Scientist: The target is an MmcQ family protein from Veillonella, possibly a single domain of it.

Target sequence: MKRNDLRTEPMEIVNLKCEPDLISTLIRESGIYPAYHMNKQHWISVDIEGYEDIEKFKMLVDMSYRLVGHK

Our starting design, a 90-residue minibinder: MIRTWRWDVTLIFADGTSPSDTETLEVDEDTSPSEAFFEIRAIMSAIRRSGARRYPDRRPRLRVGDVYVEEDGGEPVFNFGGPYDPDDEQ

The two are predicted to dock like this:
């Protein structure tokens, strides 16, 4: 996984479980990528320092929580 | 009720030594998962700073294990991903 060429540090990521139907759309956004070392059919990777939409990030964390059995 | 978030932290030294310890965050049931995430990230930042002070010459890498809620015993809610390793591209 590679960051934008203007960055000089390794990317800090978080892997979140994701609804499979949303993955193809979400990974088109800057800062969201196919899962690193996780099942790409159920997980996404988010660049924690680079992803700017904090409210959407919170929703993605809440989604991961729900998907692992917390309703 | 208390919800306990749990994860392991491993320091990885260049000589291959890798001591581990378990971290927890206890929050009330009303604490959202995203609030827990940001508190855990703050805790990990503090741990990283403490390691840099304790090992200024060796400067170990930090590996963070999967983060889960202990009371549920289930699948991890998230993980911070390991360092990129080109041998793991598969």
């Amino acid at each position: 996984m590679k960051r934008n060429d203007l960055r000089t540090e390794p990317m800090e990521i978080v892997n979140l479980k994701c609804e499979p139907d949303l993955i193809s759309t979400l990974i088109r956004e800057s800062g969201i990528y196919p899962a690193y070392h996780m099942n790409k059919q159920h997980w996404i990777s988010v660049d924690i320092e680079g992803y700017e939409d904090i409210e959407k990030f919170k929703m993605l964390v809440d989604m991961s929580y729900r998907l692992v059995g917390h309703k | 009720m208390i919800r306990t978030w749990r994860w392991d932290v491993t320091l990885i030294f260049a000589d291959g030594t890798s001591p581990s310890d378990t971290e927890t965050l206890e929050v009330d049931e009303d604490t959202s998962p995203s609030e827990a995430f940001f508190e855990i990230r703050a805790i990990m930042s503090a741990i990283r700073r403490s390691g840099a002070r304790r090992y200024p010459d060796r400067r170990p890498r930090l590996r963070v294990g999967d983060v889960y809620v202990e009371e549920d015993g289930g699948e991890p809610v998230f993980n911070f991903g390991g360092p990129y390793d080109p041998d793991d591209e598969q």

Where does it sit?

Colleague: Its first helix lies against a target helix, a strand pairs with a target strand, and its tail follows the neighboring loops. Every structure and binding effect we discuss is computed, not measured.

Scientist: Binder R41 rests on target I48, while E75 touches target V68 and forms a salt bridge with K17. Is R41K/E75Y likely to strengthen binding?

Colleague: No, it is probably neutral. K41 still meets I48, and Y75 loses the bridge and only grazes V68. That bridge seems dispensable here.

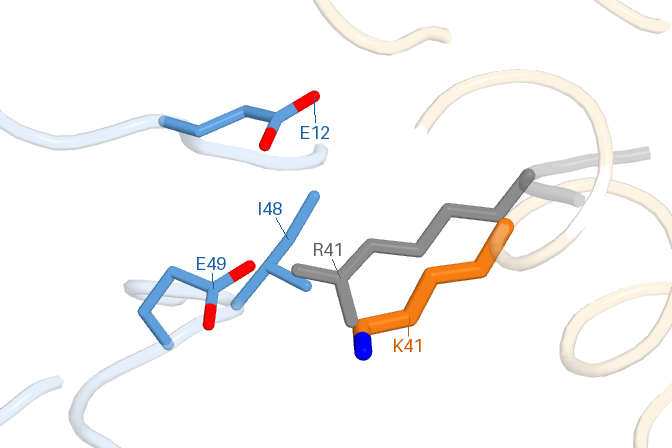
R41K near target E12, I48 and E49, with the old side chain gray, the new one orange and target residues blue. Here and below, any dashes link polar atoms that lie close in one sampled model; a bond that most other predictions lack is treated as absent in the text.

Scientist: S34 lies against target K58 and V61, and D85's backbone hydrogen-bonds to target Y36. Should S34T/D85I bind worse than the parent sequence?

Colleague: No, the prediction is about the same. T34 hydrogen-bonds to K58's backbone while I85 loses the Y36 bond, so the changes may cancel.

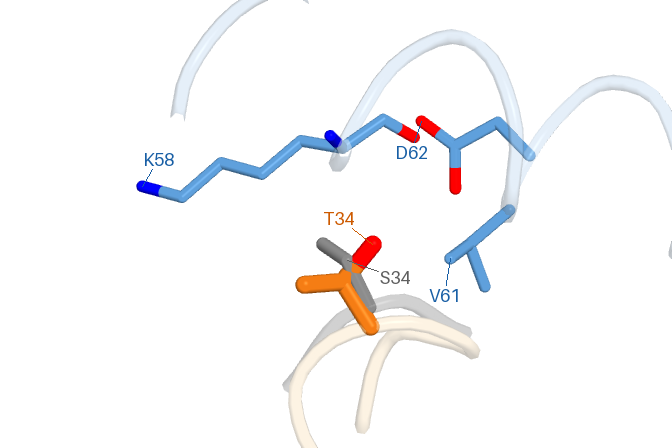
S34T with target K58, V61 and D62.

Scientist: P33 touches target Y65, and R41 and F80 both touch target I48. How would you classify the effect of P33E/R41N/F80M?

Colleague: Strongly detrimental to predicted affinity. M80 contacts V14 and I48, but N41 hardly reaches I48, and E33 puts a negative charge beside target D62. Repulsion and lost packing may both contribute.

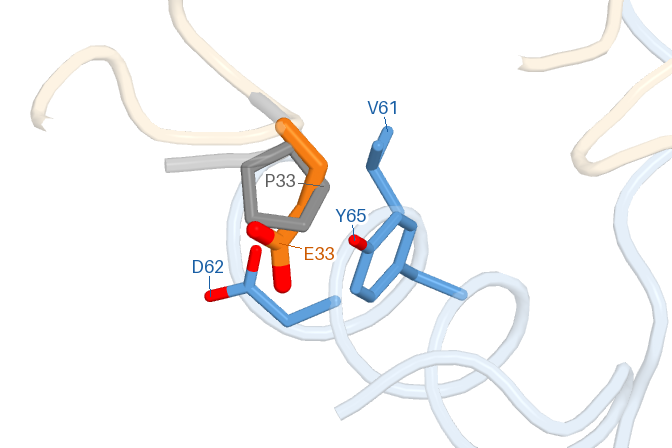
P33E with target V61, D62 and Y65.

Scientist: Weaker or stronger with P33Y/F37L? Binder P33 rests on Y65, and F37 on target V14 and F57.

Colleague: Neither, as modelled. Y33 contacts D62 and Y65 without adding charge, and L37 trades V14 for V61. Leucine probably preserves enough hydrophobic contact.

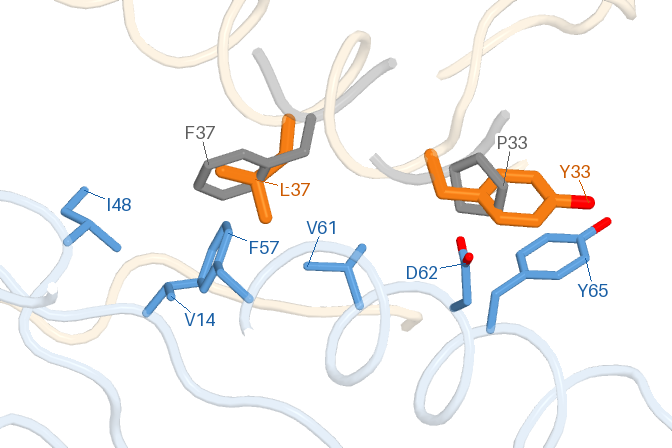
F37L and P33Y with target V14, I48, F57, V61, D62 and Y65.

Scientist: F80 leans on I48, and G81 only brushes target I13 and N15. How does the F80L/G81I mutant classify?

Colleague: As affinity-enhancing in the prediction, so it becomes the parent sequence. The binder shifts, L80 meets V14, and I81 contacts I13 and Y36, with a backbone hydrogen bond to I13. Filling the space glycine leaves empty plausibly helps, though the swaps come together.

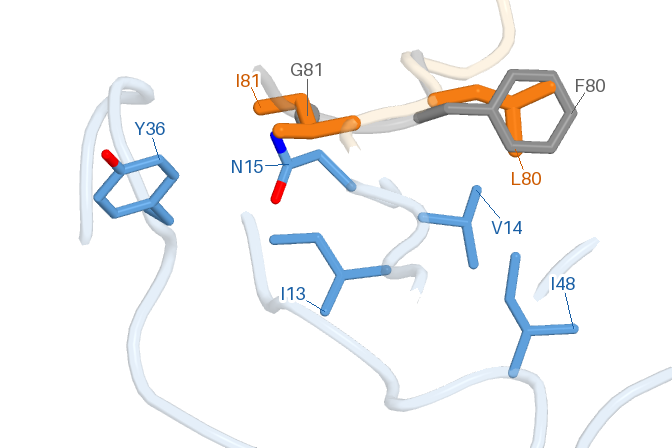
G81I and F80L with target I13, V14, N15, Y36 and I48.

Scientist: R3 hydrogen-bonds to target Y65, F37 now touches V14, I48 and F57, and P86 has no lasting contact. Is R3N/F37Q/P86I a gain, a loss or neutral?

Colleague: A large predicted loss, with no reliable placement of the binder. A polar glutamine in that hydrophobic patch is a suspect, but I cannot separate the swaps.

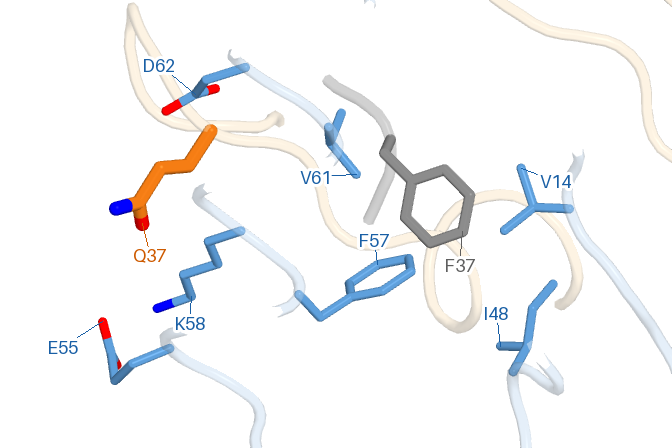
F37Q laid onto the earlier design's pose, with target V14, I48, E55, F57, K58, V61 and D62.

Scientist: F78 sits on target V14 and L16, and D87 grazes target N4. Is F78Q/D87T likely to strengthen binding?

Colleague: No, it probably weakens it. T87 makes no stable contact, and the binder shifts, losing salt bridges to target E12 and K17. Q78 still reaches V14 and L16, but an amide presumably suits them less than an aromatic ring.

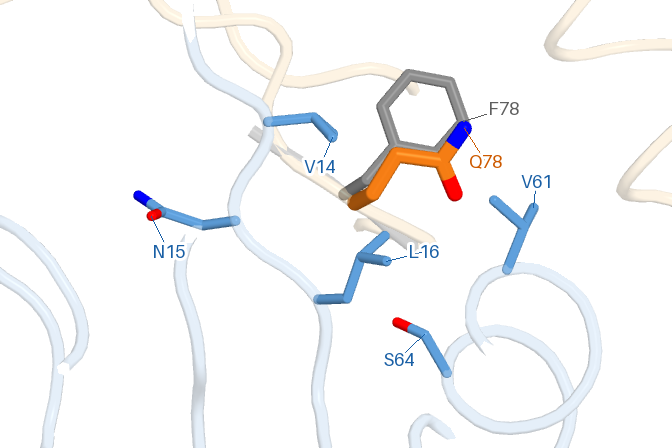
F78Q with target V14, N15, L16, V61 and S64.

Scientist: Binder Y68 and G74 make no lasting contact, while I81 has its backbone bond and packing. Should Y68R/G74P/I81P bind worse?

Colleague: No, it should bind better, and it becomes the parent sequence. R68 and P74 stay off the target. P81 keeps touching I13 and Y36 but, lacking an amide hydrogen, gives up the bond. The binder shifts, bringing Y84 onto target M1. The prolines may stiffen their loops favorably, though no swap is isolated.

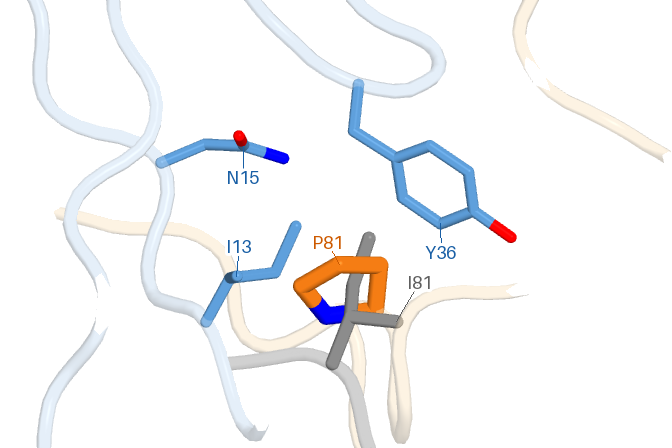
I81P with target I13, N15 and Y36.

Scientist: D72 hydrogen-bonds to target H70, and P81 rests on I13 and Y36. What effect does D72E/P81I have?

Colleague: Detrimental, by prediction. E72 bonds to Y65 instead, and I81 regains the I13 bond. But the binder's tail loses its M1 contact and its backbone bonds to target Y36 and H37, which may outweigh that.

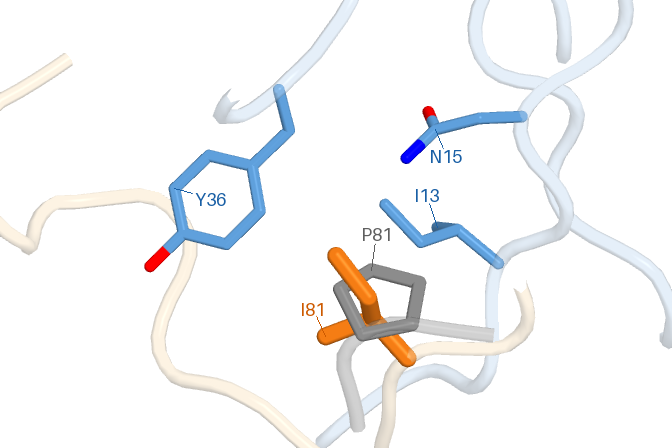
P81I with target I13, N15 and Y36.

Scientist: Take those swaps again, and also change D87, which has no stable contact. Weaker or stronger with D72E/P81I/D87E?

Colleague: Weaker than the parent sequence, as computed. E87 finds no partner and the same tail contacts disappear, which points to the shared swaps.

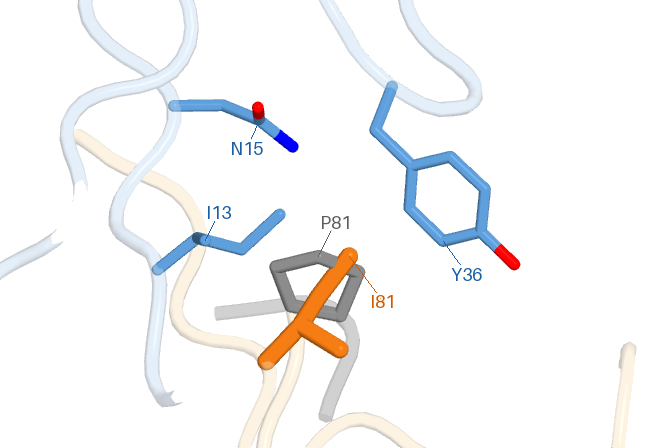
P81I in this mutant, with target I13, N15 and Y36.

Scientist: Binder V69 grazes Y65, E75 touches K17 and V68, and P76 rests on target W43. How do you classify V69I/E75K/P76V?

Colleague: Sharply affinity-reducing in the model. I69 gains contact with Y65 and H70, but V76 barely reaches W43, and K75 loses the K17 bridge. Since that bridge seemed dispensable earlier, the reversed charge or the lost proline may matter more.

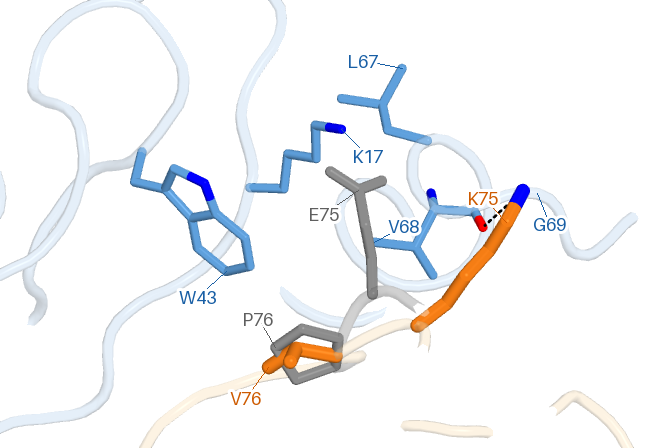
E75K and P76V with target K17, W43, L67, V68 and G69.

Scientist: E75 pairs with K17, N79 bonds to target N15 and touches M38, and Y84 covers target M1, M11 and Y36. Gain, loss or neutral for E75Q/N79D/Y84M?

Colleague: A large predicted loss. Q75 drops the bridge, D79 keeps its hydrogen bonds but packs less, and M84 misses M1. Tail bonds to target Y36, H37 and K40 also go, so the tyrosine may help seat the tail.

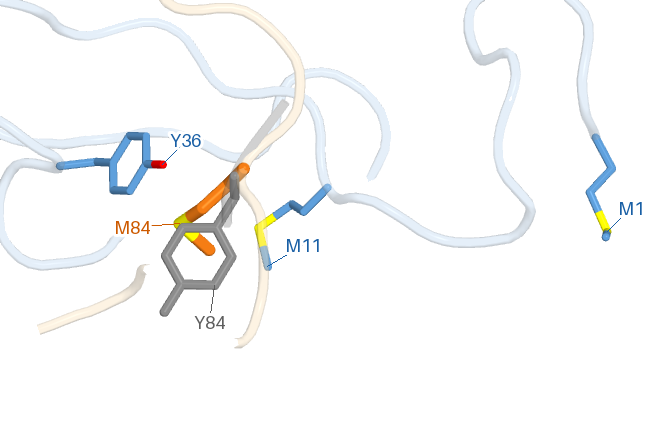
Y84M with target M1, M11 and Y36.

Scientist: D72 bonds to H70, and D88 holds target H37 through both backbone and side chain. Is D72E/D88A likely to strengthen binding?

Colleague: No, it probably weakens it. E72 again bonds to Y65, while A88 loses both H37 bonds and binder Q90 releases K40. A looser tail could explain it.

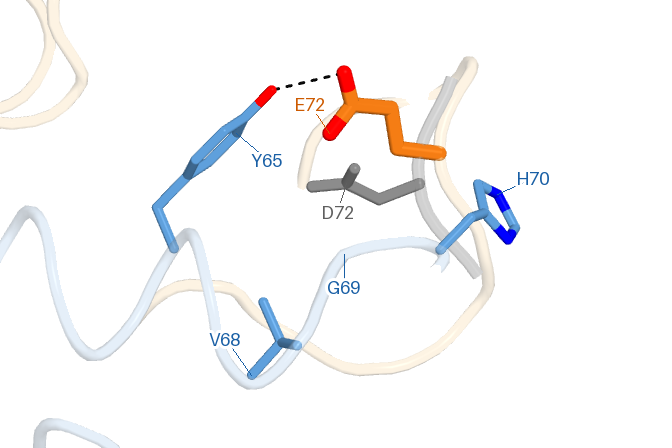
D72E with target Y65, V68, G69 and H70.

Scientist: Should D87E/D88A bind worse? It changes the free D87 and the H37-bound D88.

Colleague: Yes, it is expected to bind worse. E87 stays free, and the H37 and K40 bonds vanish again. That makes D88A the likelier cause.

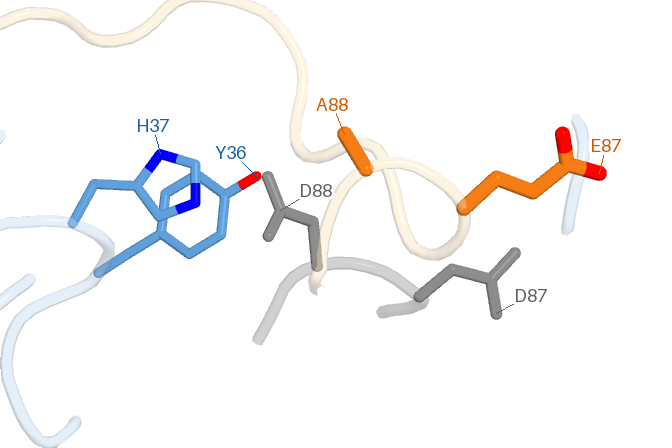
D88A and D87E with target Y36 and H37.

Scientist: With P76 on W43 and D88 on H37, what is the effect of P76A/D88A?

Colleague: Strongly detrimental, the model predicts. Each alanine only brushes the old partner, and contacts with target K17, M38 and M1 fade. This exceeds the other D88A losses, suggesting that proline's ring against the tryptophan matters too.

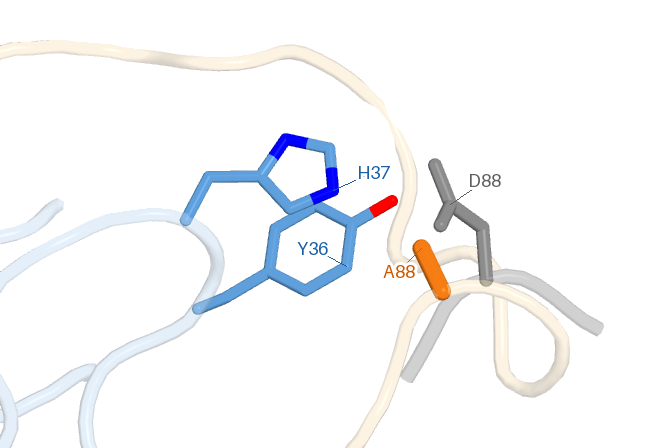
D88A with target Y36 and H37.

Scientist: F37 covers V14, I48 and F57, P76 touches W43, and L80 touches V14. Weaker or stronger with F37M/P76S/L80F?

Colleague: Predicted weaker. M37 trades I48 for V61 and F80 picks up I48, but S76 scarcely meets W43. Losing P76 again accompanies a setback, though never as a lone swap.

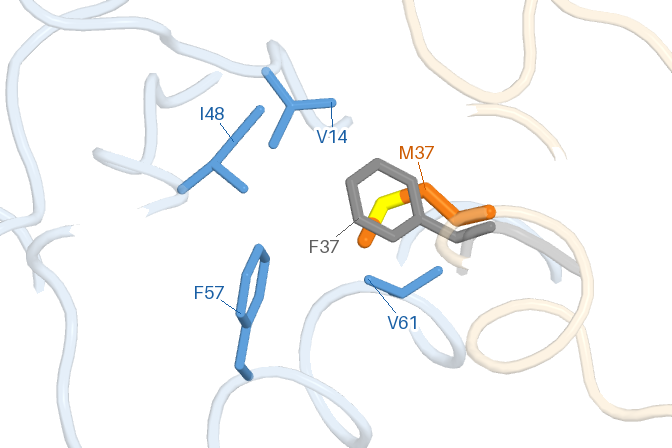
F37M with target V14, I48, F57 and V61.

Scientist: Which design comes out best overall?

Colleague: The one carrying Y68R/G74P/F80L/G81P. It is predicted to bind far better than the start, with a confidently modelled interface.

Its sequence: MIRTWRWDVTLIFADGTSPSDTETLEVDEDTSPSEAFFEIRAIMSAIRRSGARRYPDRRPRLRVGDVRVEEDGPEPVFNLPGPYDPDDEQ

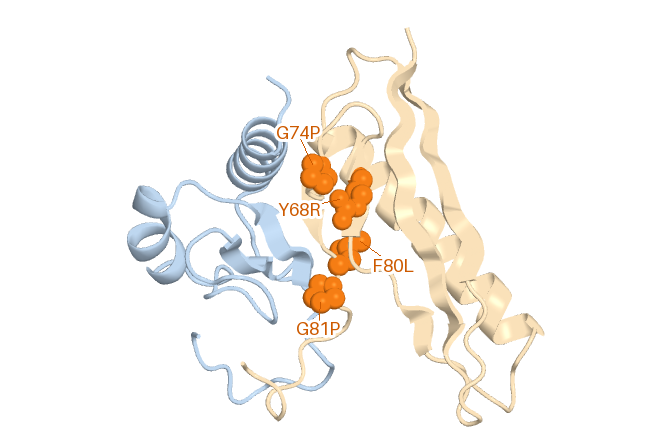
The final complex, with the target pale blue, the binder pale orange and side chains that differ from the start as orange spheres.

Scientist: So what does this target want from a binder?

Colleague: The predictions favor hydrophobic side chains at binder positions 37 and 78, over target V14, L16, I48 and F57. They favor a strand paired with target N15 through N79, followed by L80 and P81, with P76 against target W43. In the tail, they favor Y84 on target M1, M11 and Y36, and D88 bonded to target H37.

Most of this evidence comes from combined swaps, but it argues against polar residues at 37 or 78, an acid facing target D62, a lysine facing target K17, and lengthening binder D72. It also argues against pursuing one extra hydrogen bond at the expense of the tail's hold.